The target is a YlbF family regulator from Eubacteriales.

Target sequence: MGVYESTTKLASDIKDSKEYKEFRKYMKVIRSNPNYELTLNNHKKIEMDIRSKKLRGVKLDSKTLKISQDLRKQISANKDLKSYLECEQKFTTMMDKINKILASAVYEDYE

Starting minibinder sequence: MTEEEIRREFEEKLLKLELDHEEALLKILDRLFELGRAEEKDEEESEKTIDLEWATRFQFDLNLAMLEAEYKFKMKLARRQ

Every structure and outcome here comes from computation, and none is measured in an assay.

## Candidate 1: D61→S

The D61→S variant, modelled in complex with the target, appears to be a stronger binder than the starting design. On the binder's second helix, D61 only grazes target T92 and N99, whereas serine hydrogen bonds to target D96 and N99. A neutral hydroxyl probably suits the acidic D96 better than another carboxylate does. Elsewhere, binder W54 gains contact with target F91, while binder E47 and D51 lose their salt bridges to target R24. This candidate becomes the current lead.

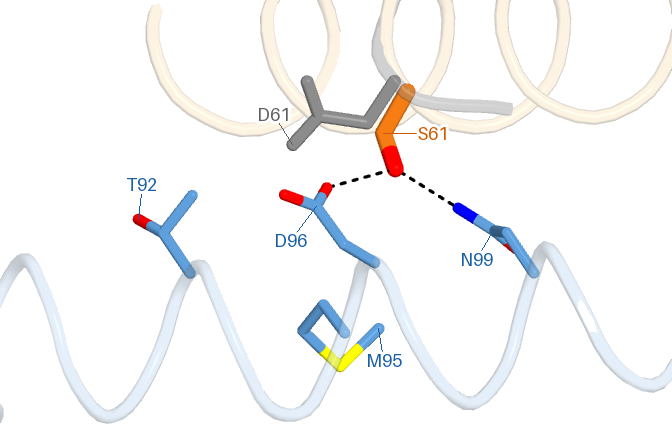
D61→S beside target T92, M95, D96 and N99, with the old side chain in gray, the new one in orange and target residues in blue. Here and below, any dashes link polar atoms that lie close in one sampled model; the discussion ignores those that don't recur across predictions.

## Candidate 2: F33→N/G36→V

The current lead is changed by F33→N/G36→V, and the predicted result is a large enhancement of binding. Both positions lie on the first helix. Asparagine keeps the contact that F33 makes with target L38 and adds hydrogen bonds to target N41 and N42. Glycine hardly reaches target E37, but valine rests against target P34, E37 and L38. Binder R37 also picks up target L38.

Better polar pairing and fuller packing may both contribute, though neither substitution is tested alone. Both are carried forward.

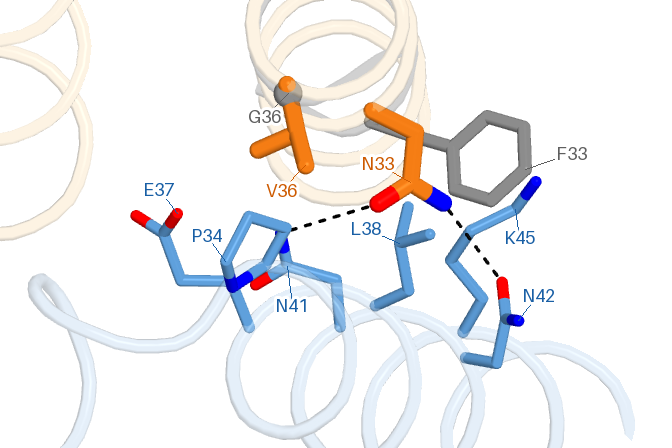
F33→N/G36→V with target P34, E37, L38, N41, N42 and K45.

## Candidate 3: E22→I/R57→V

For the E22→I/R57→V variant, predicted binding is better than for the current lead. On the first helix, E22 lies against target M48 and S52, and isoleucine extends that contact to target R51. On the second helix, R57 forms a salt bridge with target E88 but also sits near the positive charge of target K44. Valine there makes no lasting contact. Binder W54 trades target F91 for M27 and T92.

The gain could reflect nonpolar packing at position 22, relief of repulsion at position 57, or both. The pair joins the current lead.

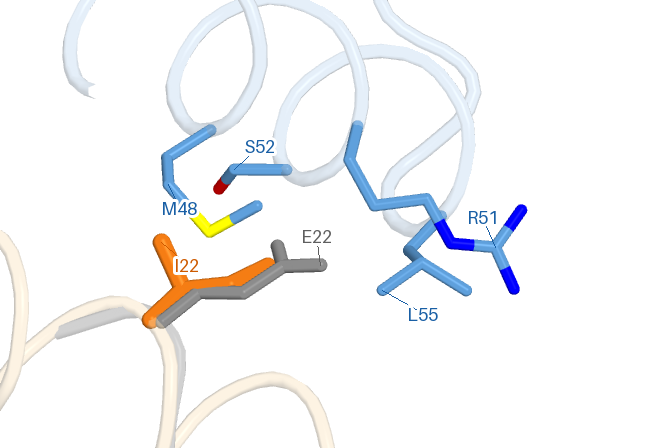
E22→I among target M48, R51, S52 and L55.

## Candidate 4: E53→Y

With E53→Y engineered in, the target is expected to find the binder an essentially unchanged partner. The second-helix glutamate forms a salt bridge with target K44, while tyrosine lies along that lysine and hydrogen bonds to it. One interaction seems to compensate for the other, and the current lead keeps E53.

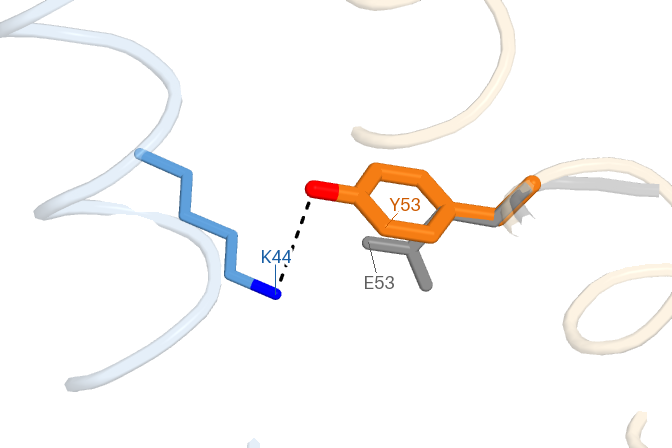
E53→Y next to target K44.

## Candidate 5: M66→V/E68→H

As I read the prediction, M66→V/E68→H is a large loss for binding. In the current lead's second helix, M66 nestles against target A103 and V106, and E68 only brushes target K100. The variant cannot be placed reliably on the target, so its contacts are unknown. Valine may be too short to replace methionine, and it is less favorable in a helix, but the histidine could also matter. Neither substitution is kept.

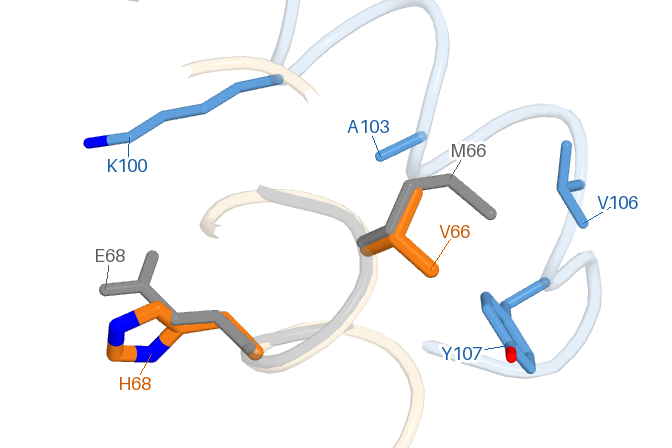
M66→V/E68→H laid onto the earlier design's pose, with target K100, A103, V106 and Y107.

## Candidate 6: L15→W

Modelled with the target, the L15→W variant seems to bind much like the current lead. Leucine, on the first helix, touches target L55. Tryptophan keeps that contact and adds a hydrogen bond to the same residue's backbone. The contacts do not explain why the extra bond brings no benefit. L15 stays.

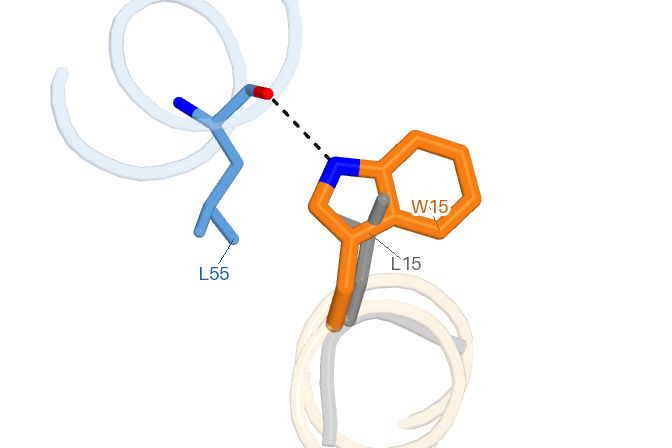
L15→W beside target L55.

## Candidate 7: I22→R

The binder is altered by I22→R, and computed binding is impaired. Arginine still meets target M48 and S52 but gives up isoleucine's contact with target R51. Binder L19 also loses touch with target L55. A long, positive side chain is plausibly a poor match for a patch made of a methionine, a serine and another arginine. The current lead retains I22.

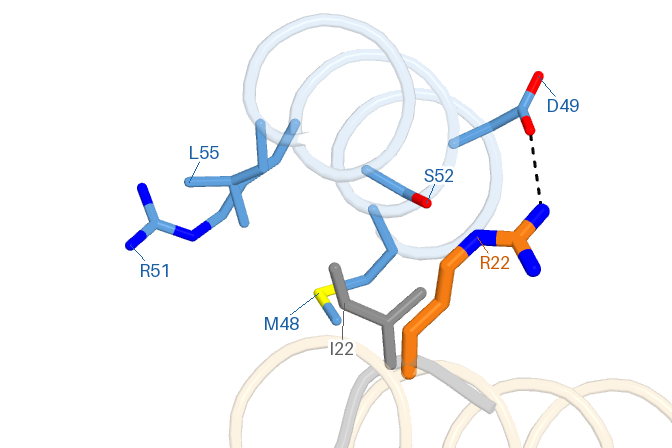
I22→R with target M48, D49, R51, S52 and L55.

## Candidate 8: E70→D

For the E70→D variant, the interface is predicted to hold about as well as before. Either acid at this second-helix position leans on target Y107, so the shorter side chain appears sufficient. Binder M66 loses contact with target A103 at no evident cost. The substitution is not adopted.

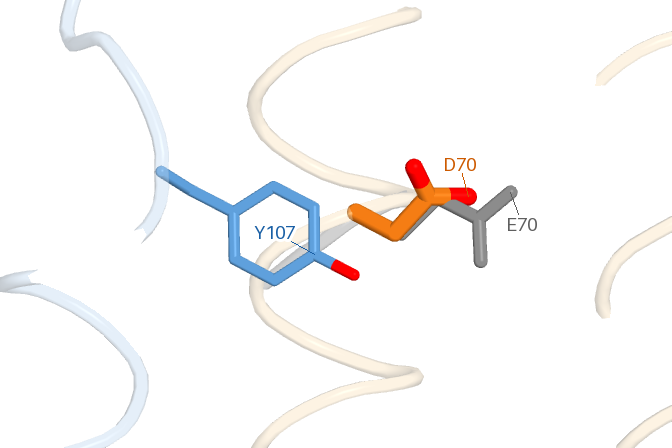
E70→D next to target Y107.

## Candidate 9: L15→R/L19→F

If L15→R/L19→F is built into the current lead, the target is expected to hold it about as tightly. Arginine replaces leucine's packing against target L55 with a hydrogen bond to that residue's backbone. One turn along the first helix, phenylalanine covers target L55 and R56, just as L19 does. This end of the interface seems to accept varied side chains. The current lead stands.

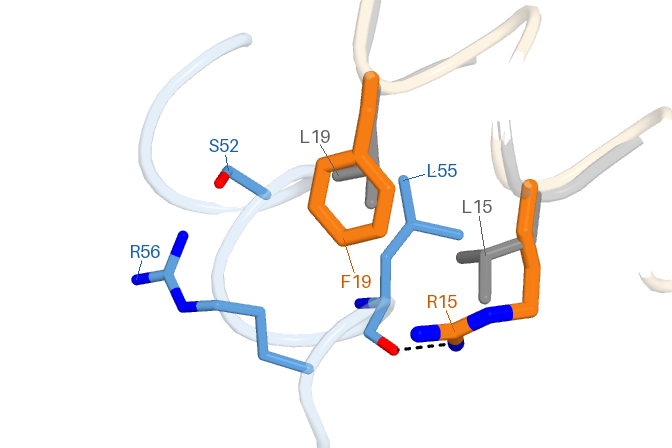
L15→R/L19→F with target S52, L55 and R56.

## Candidate 10: F58→W

I read F58→W as a non-event for predicted binding. On the second helix, F58 sits against target F91 and M95. Tryptophan keeps only M95, and binder W54 loses target T92. The larger ring apparently preserves enough nonpolar contact without improving the fit, and F58 remains.

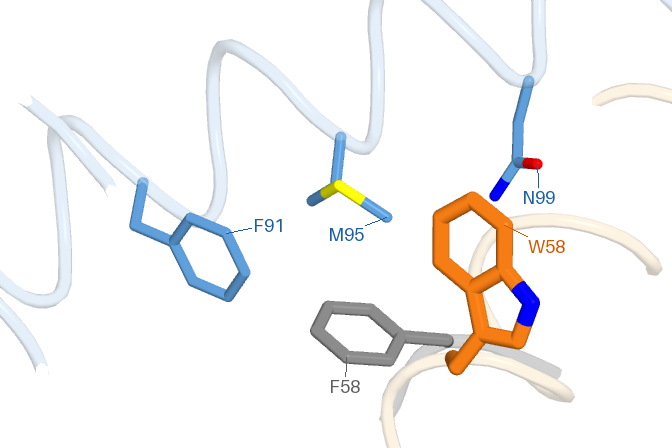
F58→W near target F91, M95 and N99.

## Candidate 11: S61→Q

The S61→Q variant, in its modelled complex, looks about equal to the current lead as a binder. Serine hydrogen bonds to target D96 and N99. Glutamine keeps the bond to N99, rests against D96 and reaches the backbone of target T92 with a new hydrogen bond. This suggests that neutral polar side chains of different lengths can serve here. S61 is retained.

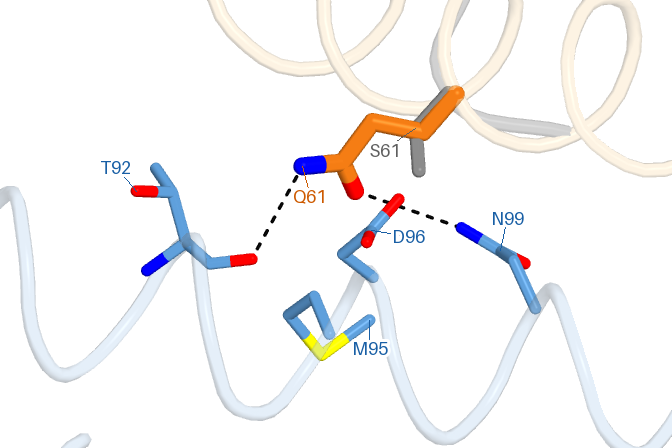
S61→Q with target T92, M95, D96 and N99.

## Candidate 12: L32→Y/A65→L

The binder receives L32→Y/A65→L, and what follows is a large drop in predicted binding. On the first helix, L32 skims target N41, whereas tyrosine contacts target R31. On the second, A65 fits against target N99 and K100, while leucine meets N99 and A103.

The changes spread further. Binder L25 loses target M48, binder L29 loses target N41, and the salt bridge from binder E43 to target R31 disappears, although binder W54 regains target F91. Added bulk may shift the helices on the target, but the two substitutions cannot be judged separately. Both are dropped.

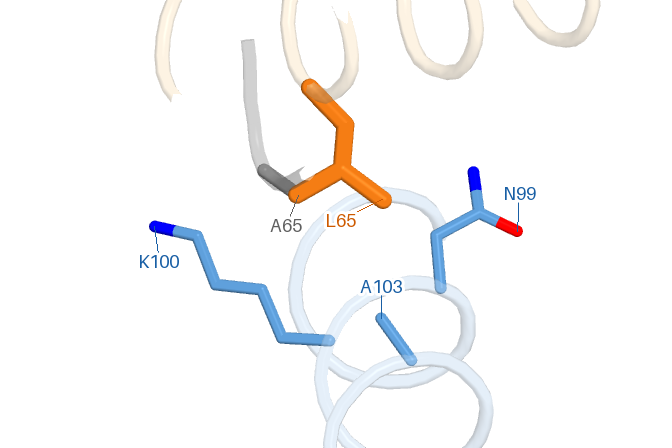
A65→L beside target N99, K100 and A103.

## Candidate 13: L15→F/E70→D

For the L15→F/E70→D variant, computed binding is about the same as the current lead's. Phenylalanine takes over leucine's contact with target L55. Aspartate this time scarcely reaches target Y107, which E70 contacts, and binder E43 loses its salt bridge to target R31. Neither weakened interaction seems essential. The current lead is unchanged.

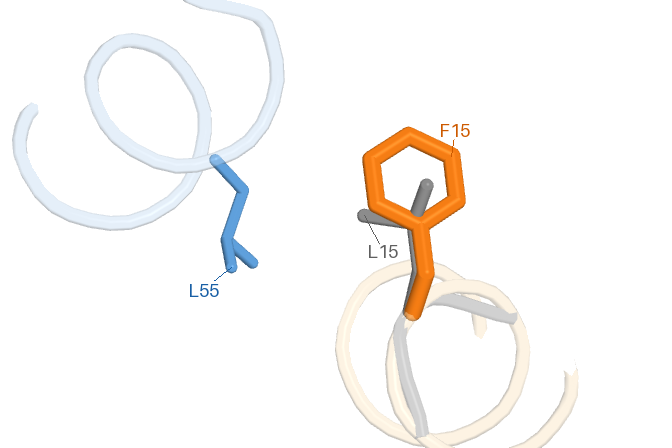
L15→F next to target L55.

## Candidate 14: L62→F

With L62→F in place, the binder is predicted to be neither a tighter nor a looser partner. Leucine and phenylalanine at this second-helix position both lie against target N99. The ring finds no additional partner, which may be why it adds nothing. L62 stays.

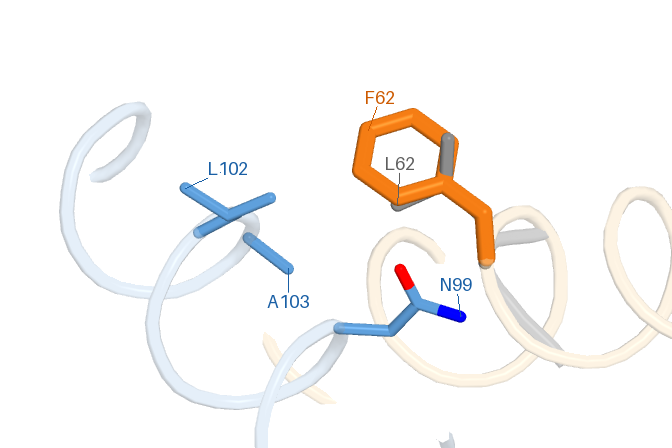
L62→F with target N99, L102 and A103.

## Candidate 15: F73→H

To my eye, F73→H makes no real difference to modelled binding. Late in the second helix, F73 contacts Y107 and Y110 in a target loop. Histidine keeps only Y107, suggesting that a smaller ring suffices and the Y110 contact is dispensable. The current lead keeps F73.

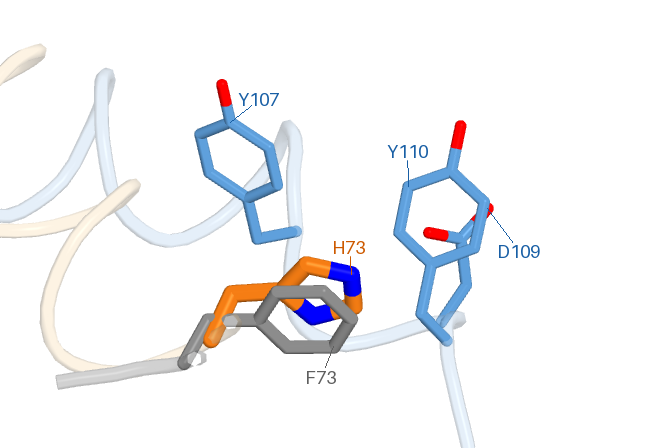
F73→H near target Y107, D109 and Y110.

## Candidate 16: I22→T/S61→H

The I22→T/S61→H variant, modelled on the target, appears to be a weaker binder. Threonine makes only glancing contact with target M48, R51 and S52, where isoleucine fits closely. Histidine rests on target T92 and lacks serine's hydrogen bonds to target D96 and N99. Binder W54 also loses target T92. Reduced packing, missing hydrogen bonds or both could account for the decline, and neither substitution is kept.

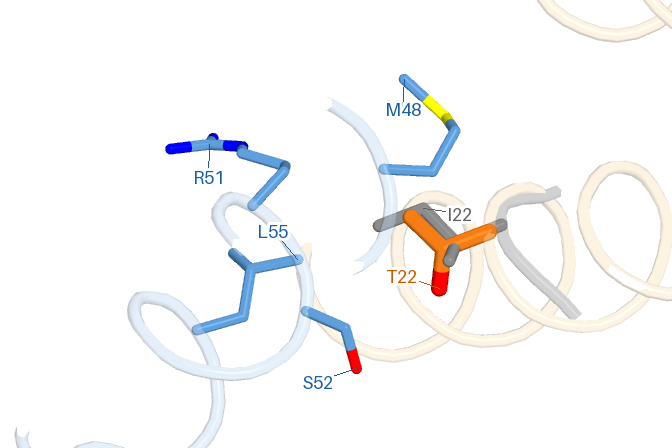
I22→T among target M48, R51, S52 and L55.

## Candidate 17: E18→D/I22→F

The current lead is changed by E18→D/I22→F, and predicted binding is severely impaired. Before the change, first-helix E18 forms a salt bridge with target R51 and touches target L55, while I22 sits against target M48, R51 and S52. The variant yields no dependable bound arrangement, so no new contacts can explain the result. Aspartate may fall short of the arginine, or phenylalanine may crowd the patch. Both are set aside.

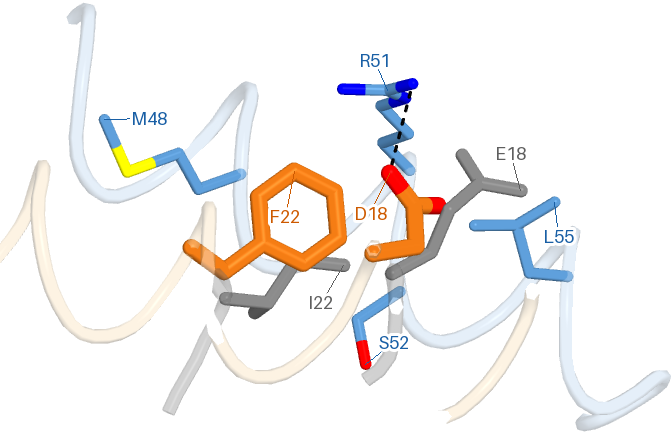
E18→D/I22→F with target M48, R51, S52 and L55.

## The final lead

Candidate 3 is the best of the series. It carries E22→I/F33→N/G36→V/R57→V/D61→S and is predicted to bind far better than the starting design.

Final sequence: MTEEEIRREFEEKLLKLELDHIEALLKILDRLNELVRAEEKDEEESEKTIDLEWATVFQFSLNLAMLEAEYKFKMKLARRQ

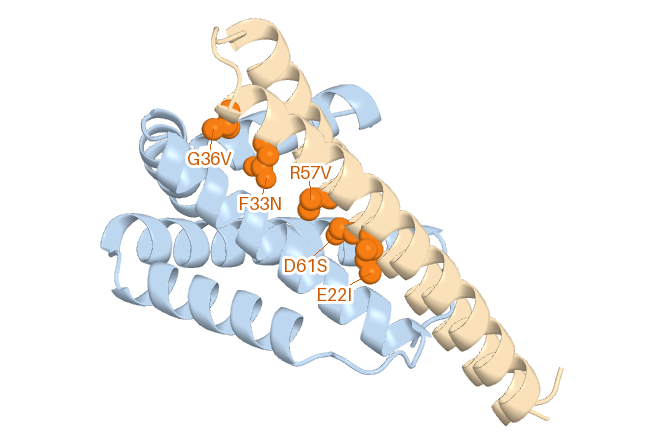
The whole final complex, with the target in pale blue, the binder in pale orange and side chains that differ from the start as orange spheres.

## What this target wants from a binder

On the binder's first helix, the predictions favor a medium-sized nonpolar residue at position 22, with isoleucine against target M48, R51 and S52. Arginine fares worse there, as do the pairs containing threonine or phenylalanine. Binder L25, L26 and L29 continue the nonpolar stripe, flanked by salt bridges from binder E18 to target R51 and from binder D30 to target K45. The largest predicted gain comes from combining an amide at position 33, facing target N41 and N42, with valine at position 36, facing target P34, E37 and L38.

On the second helix, the predictions favor a neutral hydrogen-bonding residue, serine or glutamine, over aspartate at position 61, opposite target D96 and N99. The best model also has aromatics at positions 54 and 58, spanning target F23, M27, F91 and M95. It places an uncharged residue at 57, a small one at 65, and methionine at 66 against target A103 and V106, although the evidence for those three comes only from paired substitutions.

Binder positions 15, 19, 53, 58, 62, 70 and 73 tolerate the replacements tried, with no predicted benefit from larger rings. The combinations most strongly disfavored are E18→D/I22→F, L32→Y/A65→L and M66→V/E68→H, each of which shortens a side chain that reaches the target, enlarges one already close to it, or does both.